A tryptophan on a loop near the N terminus marks this site on a GNAT family acetyltransferase from Bacillota. Beside it, strands present isoleucine, valine, phenylalanine and tyrosine side chains, bordered by a lysine and an arginine. The binder was a nanobody that met this surface with all three CDR loops.

Target sequence: MNIQQWNTSLLAHESFVAVEGNKIVGFGDIDKTGYLDRLYVHKDAQGKGIATALCEKLENAVATTEIVTHASITAKPFFEKRGYVMLKEQQVFRKGIALTNYIMEKKK

Starting nanobody: QVQLVESGGGLVQAGGSLRLSCAASGYNFDNSIIGWFRQAPGKEREGVAAMILVFGLPLYADSVKGRFTISRDKGKNTVYLQMDSLKPEDTATYYCAAREPGDLSPRFAQWGQGTQVTVSS

Structure prediction before any mutation:
């Protein structure tokens, strides 16, 4: 598994890809305010610590004292194990369907 | 040999729409990042949008969020940029580019020849 910094000039975000061989198996990005916006792991590469490795790079790429993310129900336990605490449950509407996510915060 | 060909540029009135296409040939498209860049005369080339194809994940520059949409045709090696609510400052040559994964790959190694978008006021 190889974590590479990716094109930050496009989004003004710190962005990383996880690579196994010549395949992208994960992606994550974080902005300068400490907002961890995206965290993706390929379904065929789960259970290999890729999300953990990406989060380590993302959290260390910014100088803020706090990291914030909006976690899905499925992702919430992963972030809790990493020391994030839930601040707020909220509803997001996608094509007329209310989806729950959680505003979560880790203090460094 | 990998080639990228842009199409769909043209002249359009402010507030109008255009759809750009980026057709790729010669390699497995799904394991790439495809980006759209633009360059106006006398200005530096800037990133506009990208898609991480394995995730279908779109990324946008702040200047185009809400106006531009990147998408792909999963049955073809083609990525699209739908440009709505066009402004004169969107006038530029638009390029698509590809980045393949690898330890030493440059950020975007393959580039198309560009397609001109001109937005009149």
């Amino acid at each position: 598994m190889n974590i590479q910094q990716w094109n930050t000039s496009l989004l003004a975000h710190e962005s990383f890809v996880a690579v196994e061989g010549n395949k992208i198996v994960g992606f994550g990005d974080i902005d300068k305010t400490g907002y961890l916006d995206r965290l993706y792991v390929h379904k065929d590469a789960q259970g290999k610590g890729i999300a953990t490795a990406l989060c380590e790079k993302l959290e260390n790429a910014v100088a803020t004292t706090e990291i914030v993310t909006h976690a899905s129900i499925t992702a919430k336990p992963f972030f809790e194990k990493r020391g994030y605490v839930m601040l707020k449950e909220q509803q997001v509407f996608r094509k007329g369907i209310a989806l729950t996510n959680y505003i979560m915060e880790k203090k460094k | 040999q990998v080639q990228l060909v842009e199409s769909g540029g043209g002249l359009v009135q402010a507030g109008g729409s255009l759809r750009l296409s980026c057709a790729a040939s010669g390699y497995n498209f799904d394991n790439s990042i495809i980006g759209w860049f633009r360059q106006a005369p006398g200005k530096e080339r800037e990133g506009v949008a990208a898609m991480i194809l394995v995730f279908g994940l779109p990324l946008y520059a702040d200047s185009v969020k809400g106006r531009f949409t990147i998408s792909r045709d999963k049955g073809k090696n083609t990525v699209y940029l739908q440009m709505d609510s066009l402004k004169p400052e969107d006038t530029a040559t638009y390029y698509c580019a590809a980045r393949e994964p690898g330890d030493l790959s440059p950020r975007f190694a393959q580039w198309g020849q560009g397609t001109q978008v001109t937005v009149s006021s």

All structures and binding effects here were computed rather than measured, and may be mistaken. Numbering runs sequentially along each chain. Substituted residues always belong to the nanobody, and the residues they touch belong to the target. Each design was built on and compared with the incumbent, the best design so far.

The first design changed phenylalanine 55 to valine, arginine 99 to leucine and arginine 107 to threonine. In CDR2, Phe55 had rested against the target's Gly26, Phe27, Tyr40, Val41 and His42. In CDR3, Arg99 had hydrogen-bonded to Gln4 and touched Trp6, while Arg107 had no lasting partner. A large loss was predicted, and no reliable pose emerged. Valine may have been too small to replace the ring, though its effect was not isolated.

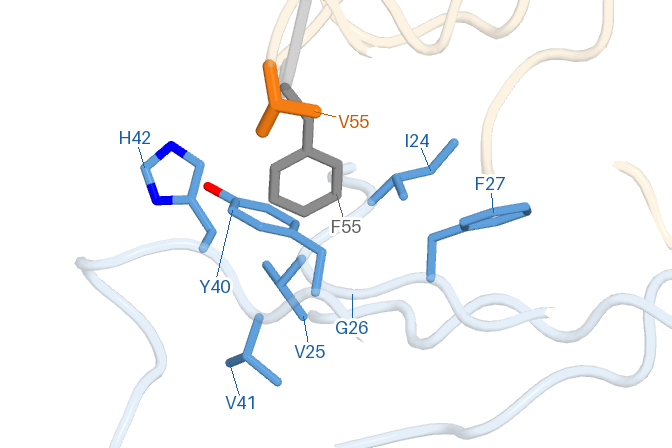
Phenylalanine 55 to valine near the target's Phe27, Tyr40 and His42, with the old side chain gray, the new one orange and target residues blue. Only one of the repeated predictions is pictured each time, with dashes for its possible hydrogen bonds; the text counts only contacts that most of the models share.

Next came phenylalanine 55 to leucine, leucine 59 to phenylalanine, proline 101 to alanine and phenylalanine 108 to tyrosine. Leu59 had touched Trp6, Leu11, Phe27 and Arg38; Pro101 had covered Val19 and Asn22 through Ile24; Phe108 had met Trp6. The prediction was essentially unchanged. Leu55 reached Ile24, Gly26 and His42, Ala101 kept only Ile24, and Phe59 and Tyr108 both missed Trp6. New contacts elsewhere, including a hydrogen bond from the nanobody's Pro58 backbone to Arg38, may have compensated.

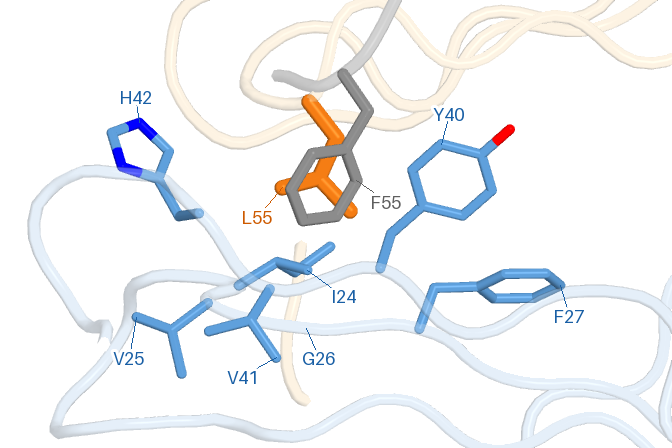
Phenylalanine 55 to leucine beside the target's Ile24, Gly26 and His42.

Another design combined asparagine 31 to tryptophan, phenylalanine 55 to valine, leucine 57 to tyrosine and proline 101 to serine. Asn31, in CDR1, had touched Lys23 and hydrogen-bonded to the backbone of Asn22 and Ile24. Leu57 had lain against Phe27, Arg38 and Tyr40. The predicted loss was large, with no dependable placement of the nanobody. Val55 again came under suspicion, but the two bulkier replacements could also have interfered.

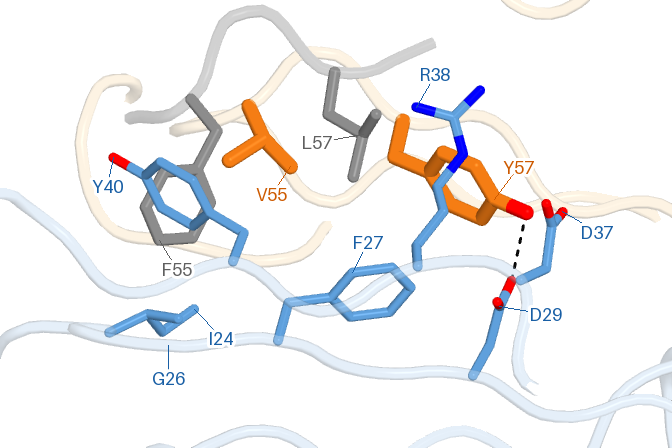
Phenylalanine 55 to valine and leucine 57 to tyrosine near the target's Phe27, Arg38 and Tyr40.

Leucine 57 to methionine, leucine 59 to glutamate and proline 101 to tyrosine altered both leucines on the target's Phe27 and the proline over Val19. This brought a large predicted loss and left the pose unresolved. Placing a charge on a greasy patch was one plausible cause.

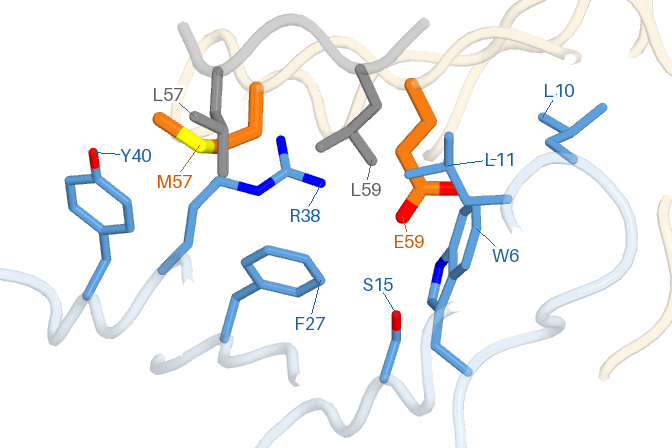
Leucine 57 to methionine and leucine 59 to glutamate near the target's Trp6, Phe27 and Arg38.

Asparagine 31 to aspartate was then joined by isoleucine 52 to valine and proline 106 to leucine. Asn31 had held the target's backbone, Ile52 had touched Phe27, and Pro106 had made no stable contact. A predicted gain made this the incumbent. Asp31 only grazed Asn22 through Ile24, Val52 kept Phe27, and Leu106 reached Gln4 and Val17. That added nonpolar contact probably helped, although the three substitutions were not separated.

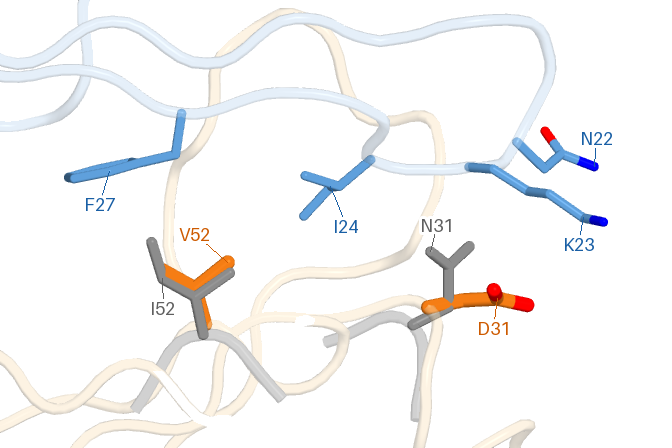
Asparagine 31 to aspartate and isoleucine 52 to valine with the target's Asn22, Lys23, Ile24 and Phe27.

Isoleucine 33 to methionine and phenylalanine 108 to leucine changed two neighbors of the target's Trp6; Ile33 had also touched Ile24. The model predicted a large loss and could not settle on a pose. Both replacements were hydrophobic, suggesting that shape mattered too.

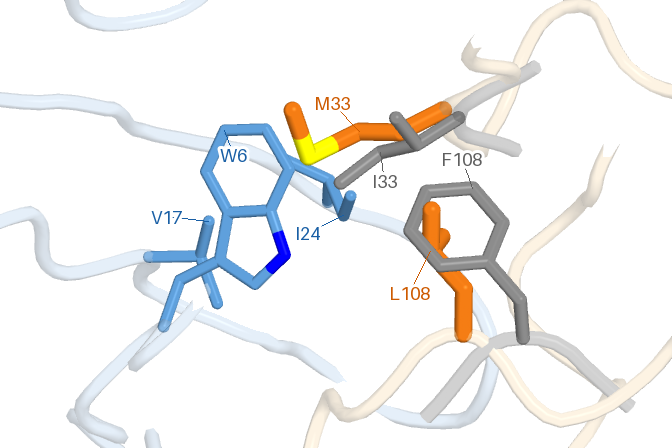
Isoleucine 33 to methionine and phenylalanine 108 to leucine around the target's Trp6, Val17 and Ile24.

Proline 101 to alanine and glycine 102 to serine replaced residues that now only brushed Asn22 and, for the glycine, Val19. Neither gain nor loss was predicted, and the incumbent stayed. Ala101 settled against Asn22, Ser102 skimmed it, and the nanobody's Leu104 backbone hydrogen-bonded to Gln4. This edge seemed tolerant of small side chains.

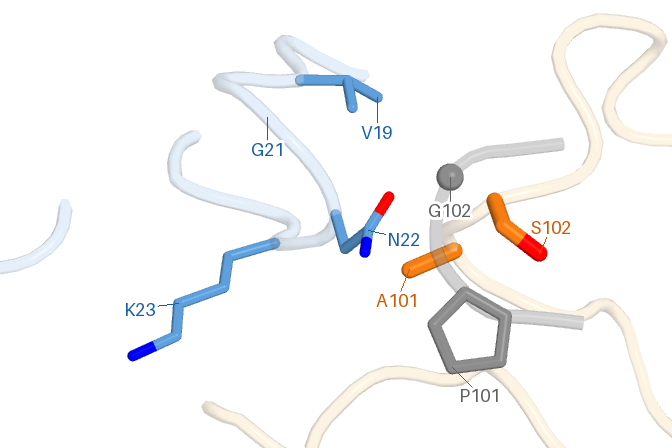
Proline 101 to alanine and glycine 102 to serine by the target's Val19 and Asn22.

The following design carried leucine 53 to isoleucine, arginine 99 to alanine, proline 101 to alanine and leucine 104 to serine. Leu53 had no regular partner, Arg99 now lay on Ile24, and Pro101 and Leu104 grazed Asn22 and Gln4, respectively. The result was a predicted gain, and all four were kept. Ala99 made no lasting contact, Ala101 met Val19, and the nanobody's Asp31 touched Lys23 and hydrogen-bonded to the Ile24 backbone. Smaller CDR3 side chains may have let the loops seat better.

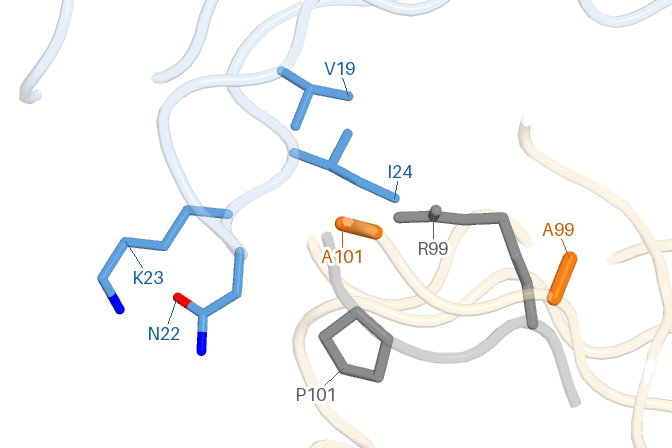
Arginine 99 to alanine and proline 101 to alanine near the target's Val19, Lys23 and Ile24.

Aspartate 31 to asparagine and valine 52 to isoleucine restored the starting residues at Lys23 and Phe27. With them came leucine 57 to asparagine, where the leucine had spanned Phe27, Arg38 and Tyr40. A loss was predicted. Asn31 recovered its original hydrogen bonds and Ile52 added Trp6 and Ile24, but Asn57 retained only Tyr40. A polar amide was probably poor cover for Phe27.

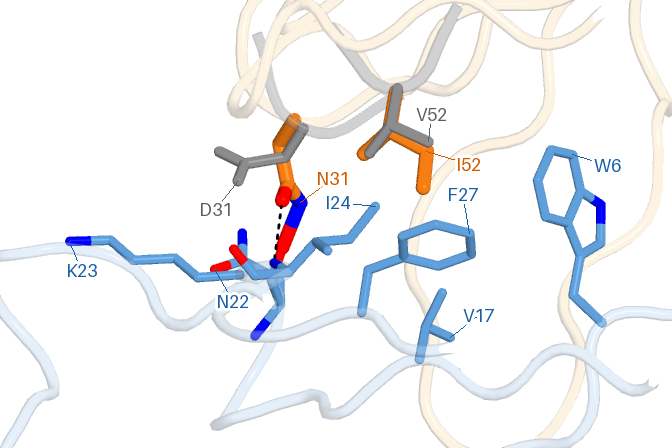
Aspartate 31 to asparagine and valine 52 to isoleucine with the target's Trp6, Lys23, Ile24 and Phe27.

Leucine 59 to glutamate was paired with leucine 106 to valine. Leu59 had stretched from Trp6 to Arg38, and Leu106 had lain on Trp6 and Val17. The pair gave a predicted loss. Glu59 formed a salt bridge with Arg38, but left Phe27 and approached the target's negatively charged Asp29. Val106 gained a backbone hydrogen bond to Gln5 but lost Val17. The new polar bonds apparently could not repay the repulsion and lost packing.

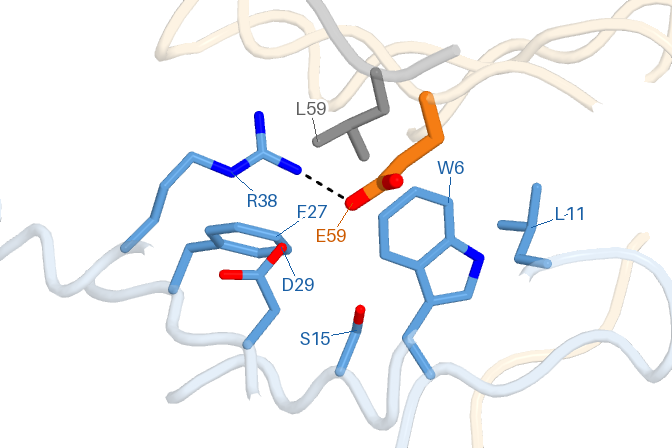
Leucine 59 to glutamate among the target's Trp6, Phe27, Asp29 and Arg38.

Glutamate 100 to leucine and glycine 102 to serine followed. Glu100 had no consistent partner, while the Gly102 backbone had hydrogen-bonded to Gln4. This design earned a predicted gain and became the incumbent. Ser102 rested on Asn22, and the nanobody's Leu106 backbone hydrogen-bonded to Trp6. Leu100 made no lasting contact, and Ser102 had earlier appeared in a neutral design, so an indirect effect on the loop seemed plausible.

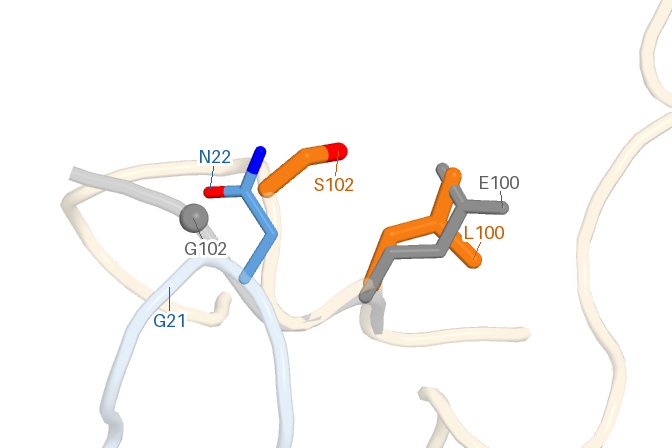
Glutamate 100 to leucine and glycine 102 to serine near the target's Gly21 and Asn22.

Then came leucine 57 to tryptophan, proline 58 to aspartate and serine 102 to histidine. Leu57 had covered Phe27, Arg38 and Tyr40, Pro58 had brushed Arg38, and Ser102 had touched Asn22. The outcome was a large predicted loss. Asp58 made a salt bridge with Arg38 and His102 kept Asn22, but Trp57 traded Tyr40 for Asp29, and the nanobody's Val52 and Leu59 left Phe27. The bulky indole may have displaced CDR2.

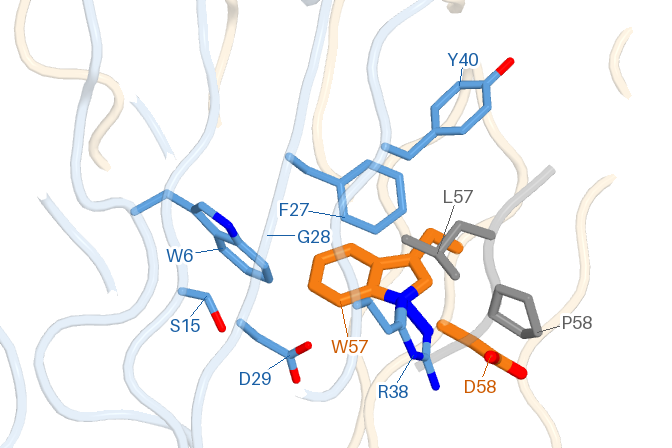
Leucine 57 to tryptophan and proline 58 to aspartate by the target's Phe27, Asp29, Arg38 and Tyr40.

Alanine 50 to serine and leucine 106 to aspartate replaced a faint contact with Leu10 and a fuller one with Trp6 and Val17. A large loss was predicted. Ser50 grazed Asn7, Asp106 only skimmed Gln5 and Trp6, and the incumbent's salt bridge from Asp31 to the target's Lys23 disappeared. A carboxylate likely suited this nonpolar patch poorly.

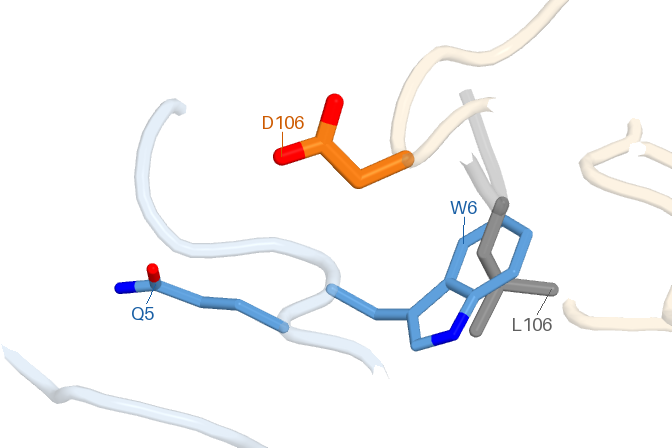
Leucine 106 to aspartate by the target's Gln5 and Trp6, with the old nanobody laid onto the new pose.

Serine 32 to threonine, valine 54 to phenylalanine and serine 104 to aspartate came together. Val54 had sat on Ile24, and the serines had grazed Ile24 and Gln4, respectively. They produced a large predicted loss. Thr32 and Asp104 remained peripheral, Phe54 met His42 instead of Ile24, and the Lys23 salt bridge broke. The ring was perhaps too large for valine's place.

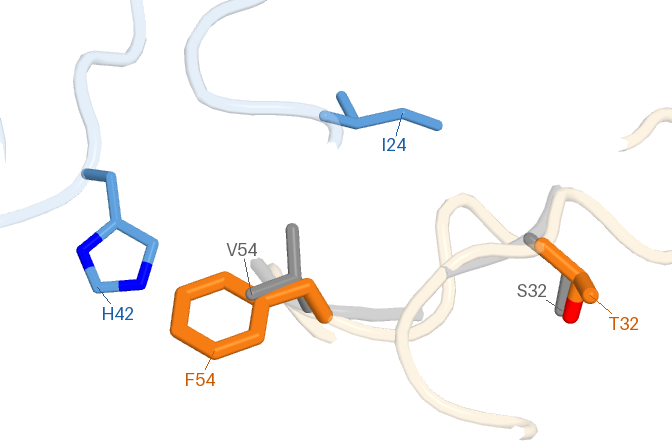
Serine 32 to threonine and valine 54 to phenylalanine near the target's Ile24 and His42.

Alanine 50 to leucine and leucine 106 to isoleucine revisited the residues beside Leu10 and against Trp6 and Val17. The prediction was a loss. Leu50 reached Trp6 and Leu10, and Ile106 added Val19, its backbone now bonding to Gln4 rather than Trp6. Elsewhere, the Lys23 salt bridge and contacts with Val25 and Arg38 vanished. Extra local packing may have shifted the whole nanobody.

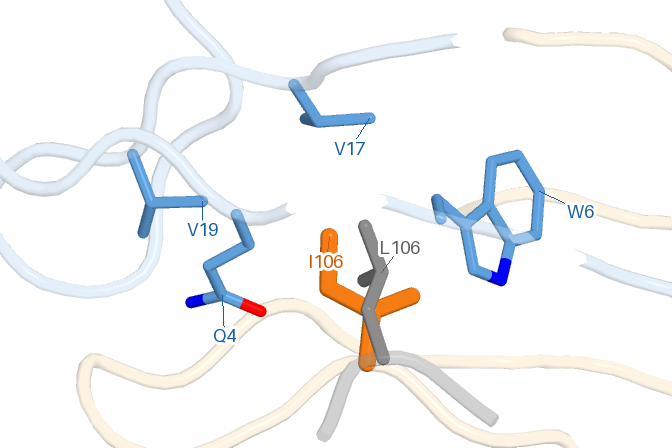
Leucine 106 to isoleucine among the target's Gln4, Trp6, Val17 and Val19.

Serine 32 to proline, isoleucine 33 to serine and phenylalanine 108 to tyrosine altered a light touch on Ile24, a bridge between Trp6 and Ile24, and a ring against Trp6. The predicted loss was large. Pro32 met Ile24, but Ser33 kept only Trp6, Tyr108 moved to Thr8, and the nanobody's Asp31 left Lys23. Since Tyr108 had also appeared in a neutral design, the CDR1 substitutions seemed likelier causes.

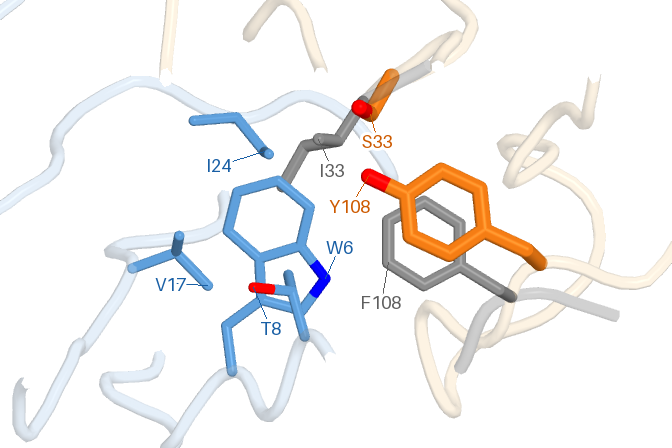
Isoleucine 33 to serine and phenylalanine 108 to tyrosine around the target's Trp6, Thr8 and Ile24.

The best design was the incumbent established by Leu100 and Ser102, which also carried Asp31, Val52, Ile53, Ala99, Ala101, Ser104 and Leu106. It showed a large predicted gain over the start, with a confidently modelled interface.

Final nanobody: QVQLVESGGGLVQAGGSLRLSCAASGYNFDDSIIGWFRQAPGKEREGVAAMVIVFGLPLYADSVKGRFTISRDKGKNTVYLQMDSLKPEDTATYYCAAALASDSSLRFAQWGQGTQVTVSS

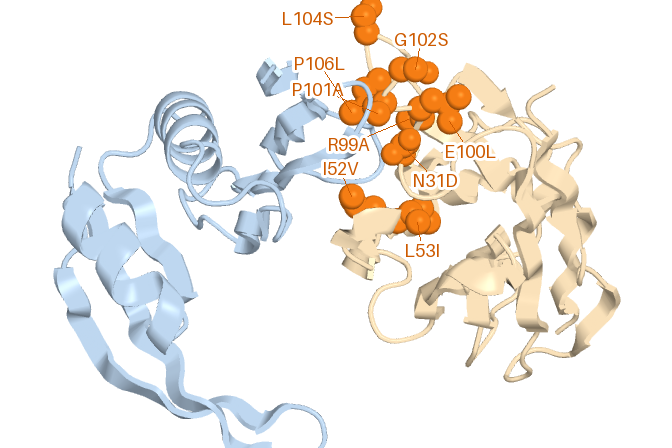
The final complex, with the target pale blue, the nanobody pale orange and side chains that differ from the start as orange spheres.

For this target, the predictions favored well-fitted hydrophobic side chains around Trp6 and Phe27. The nanobody's Ile33, Leu106 and Phe108 surrounded Trp6, while Val52, Phe55, Leu57 and Leu59 covered Phe27, and Val54 sat on Ile24. At the rim, they favored Asp31 opposite the target's Lys23, and small residues at 99, 101 and 102. They disfavored designs with valine at 55, added bulk at 50, 54 or 57, or polar side chains at 33, 57, 59 or 106, even when a salt bridge to the target's Arg38 resulted. Because substitutions always came in groups, each of these preferences remained an inference.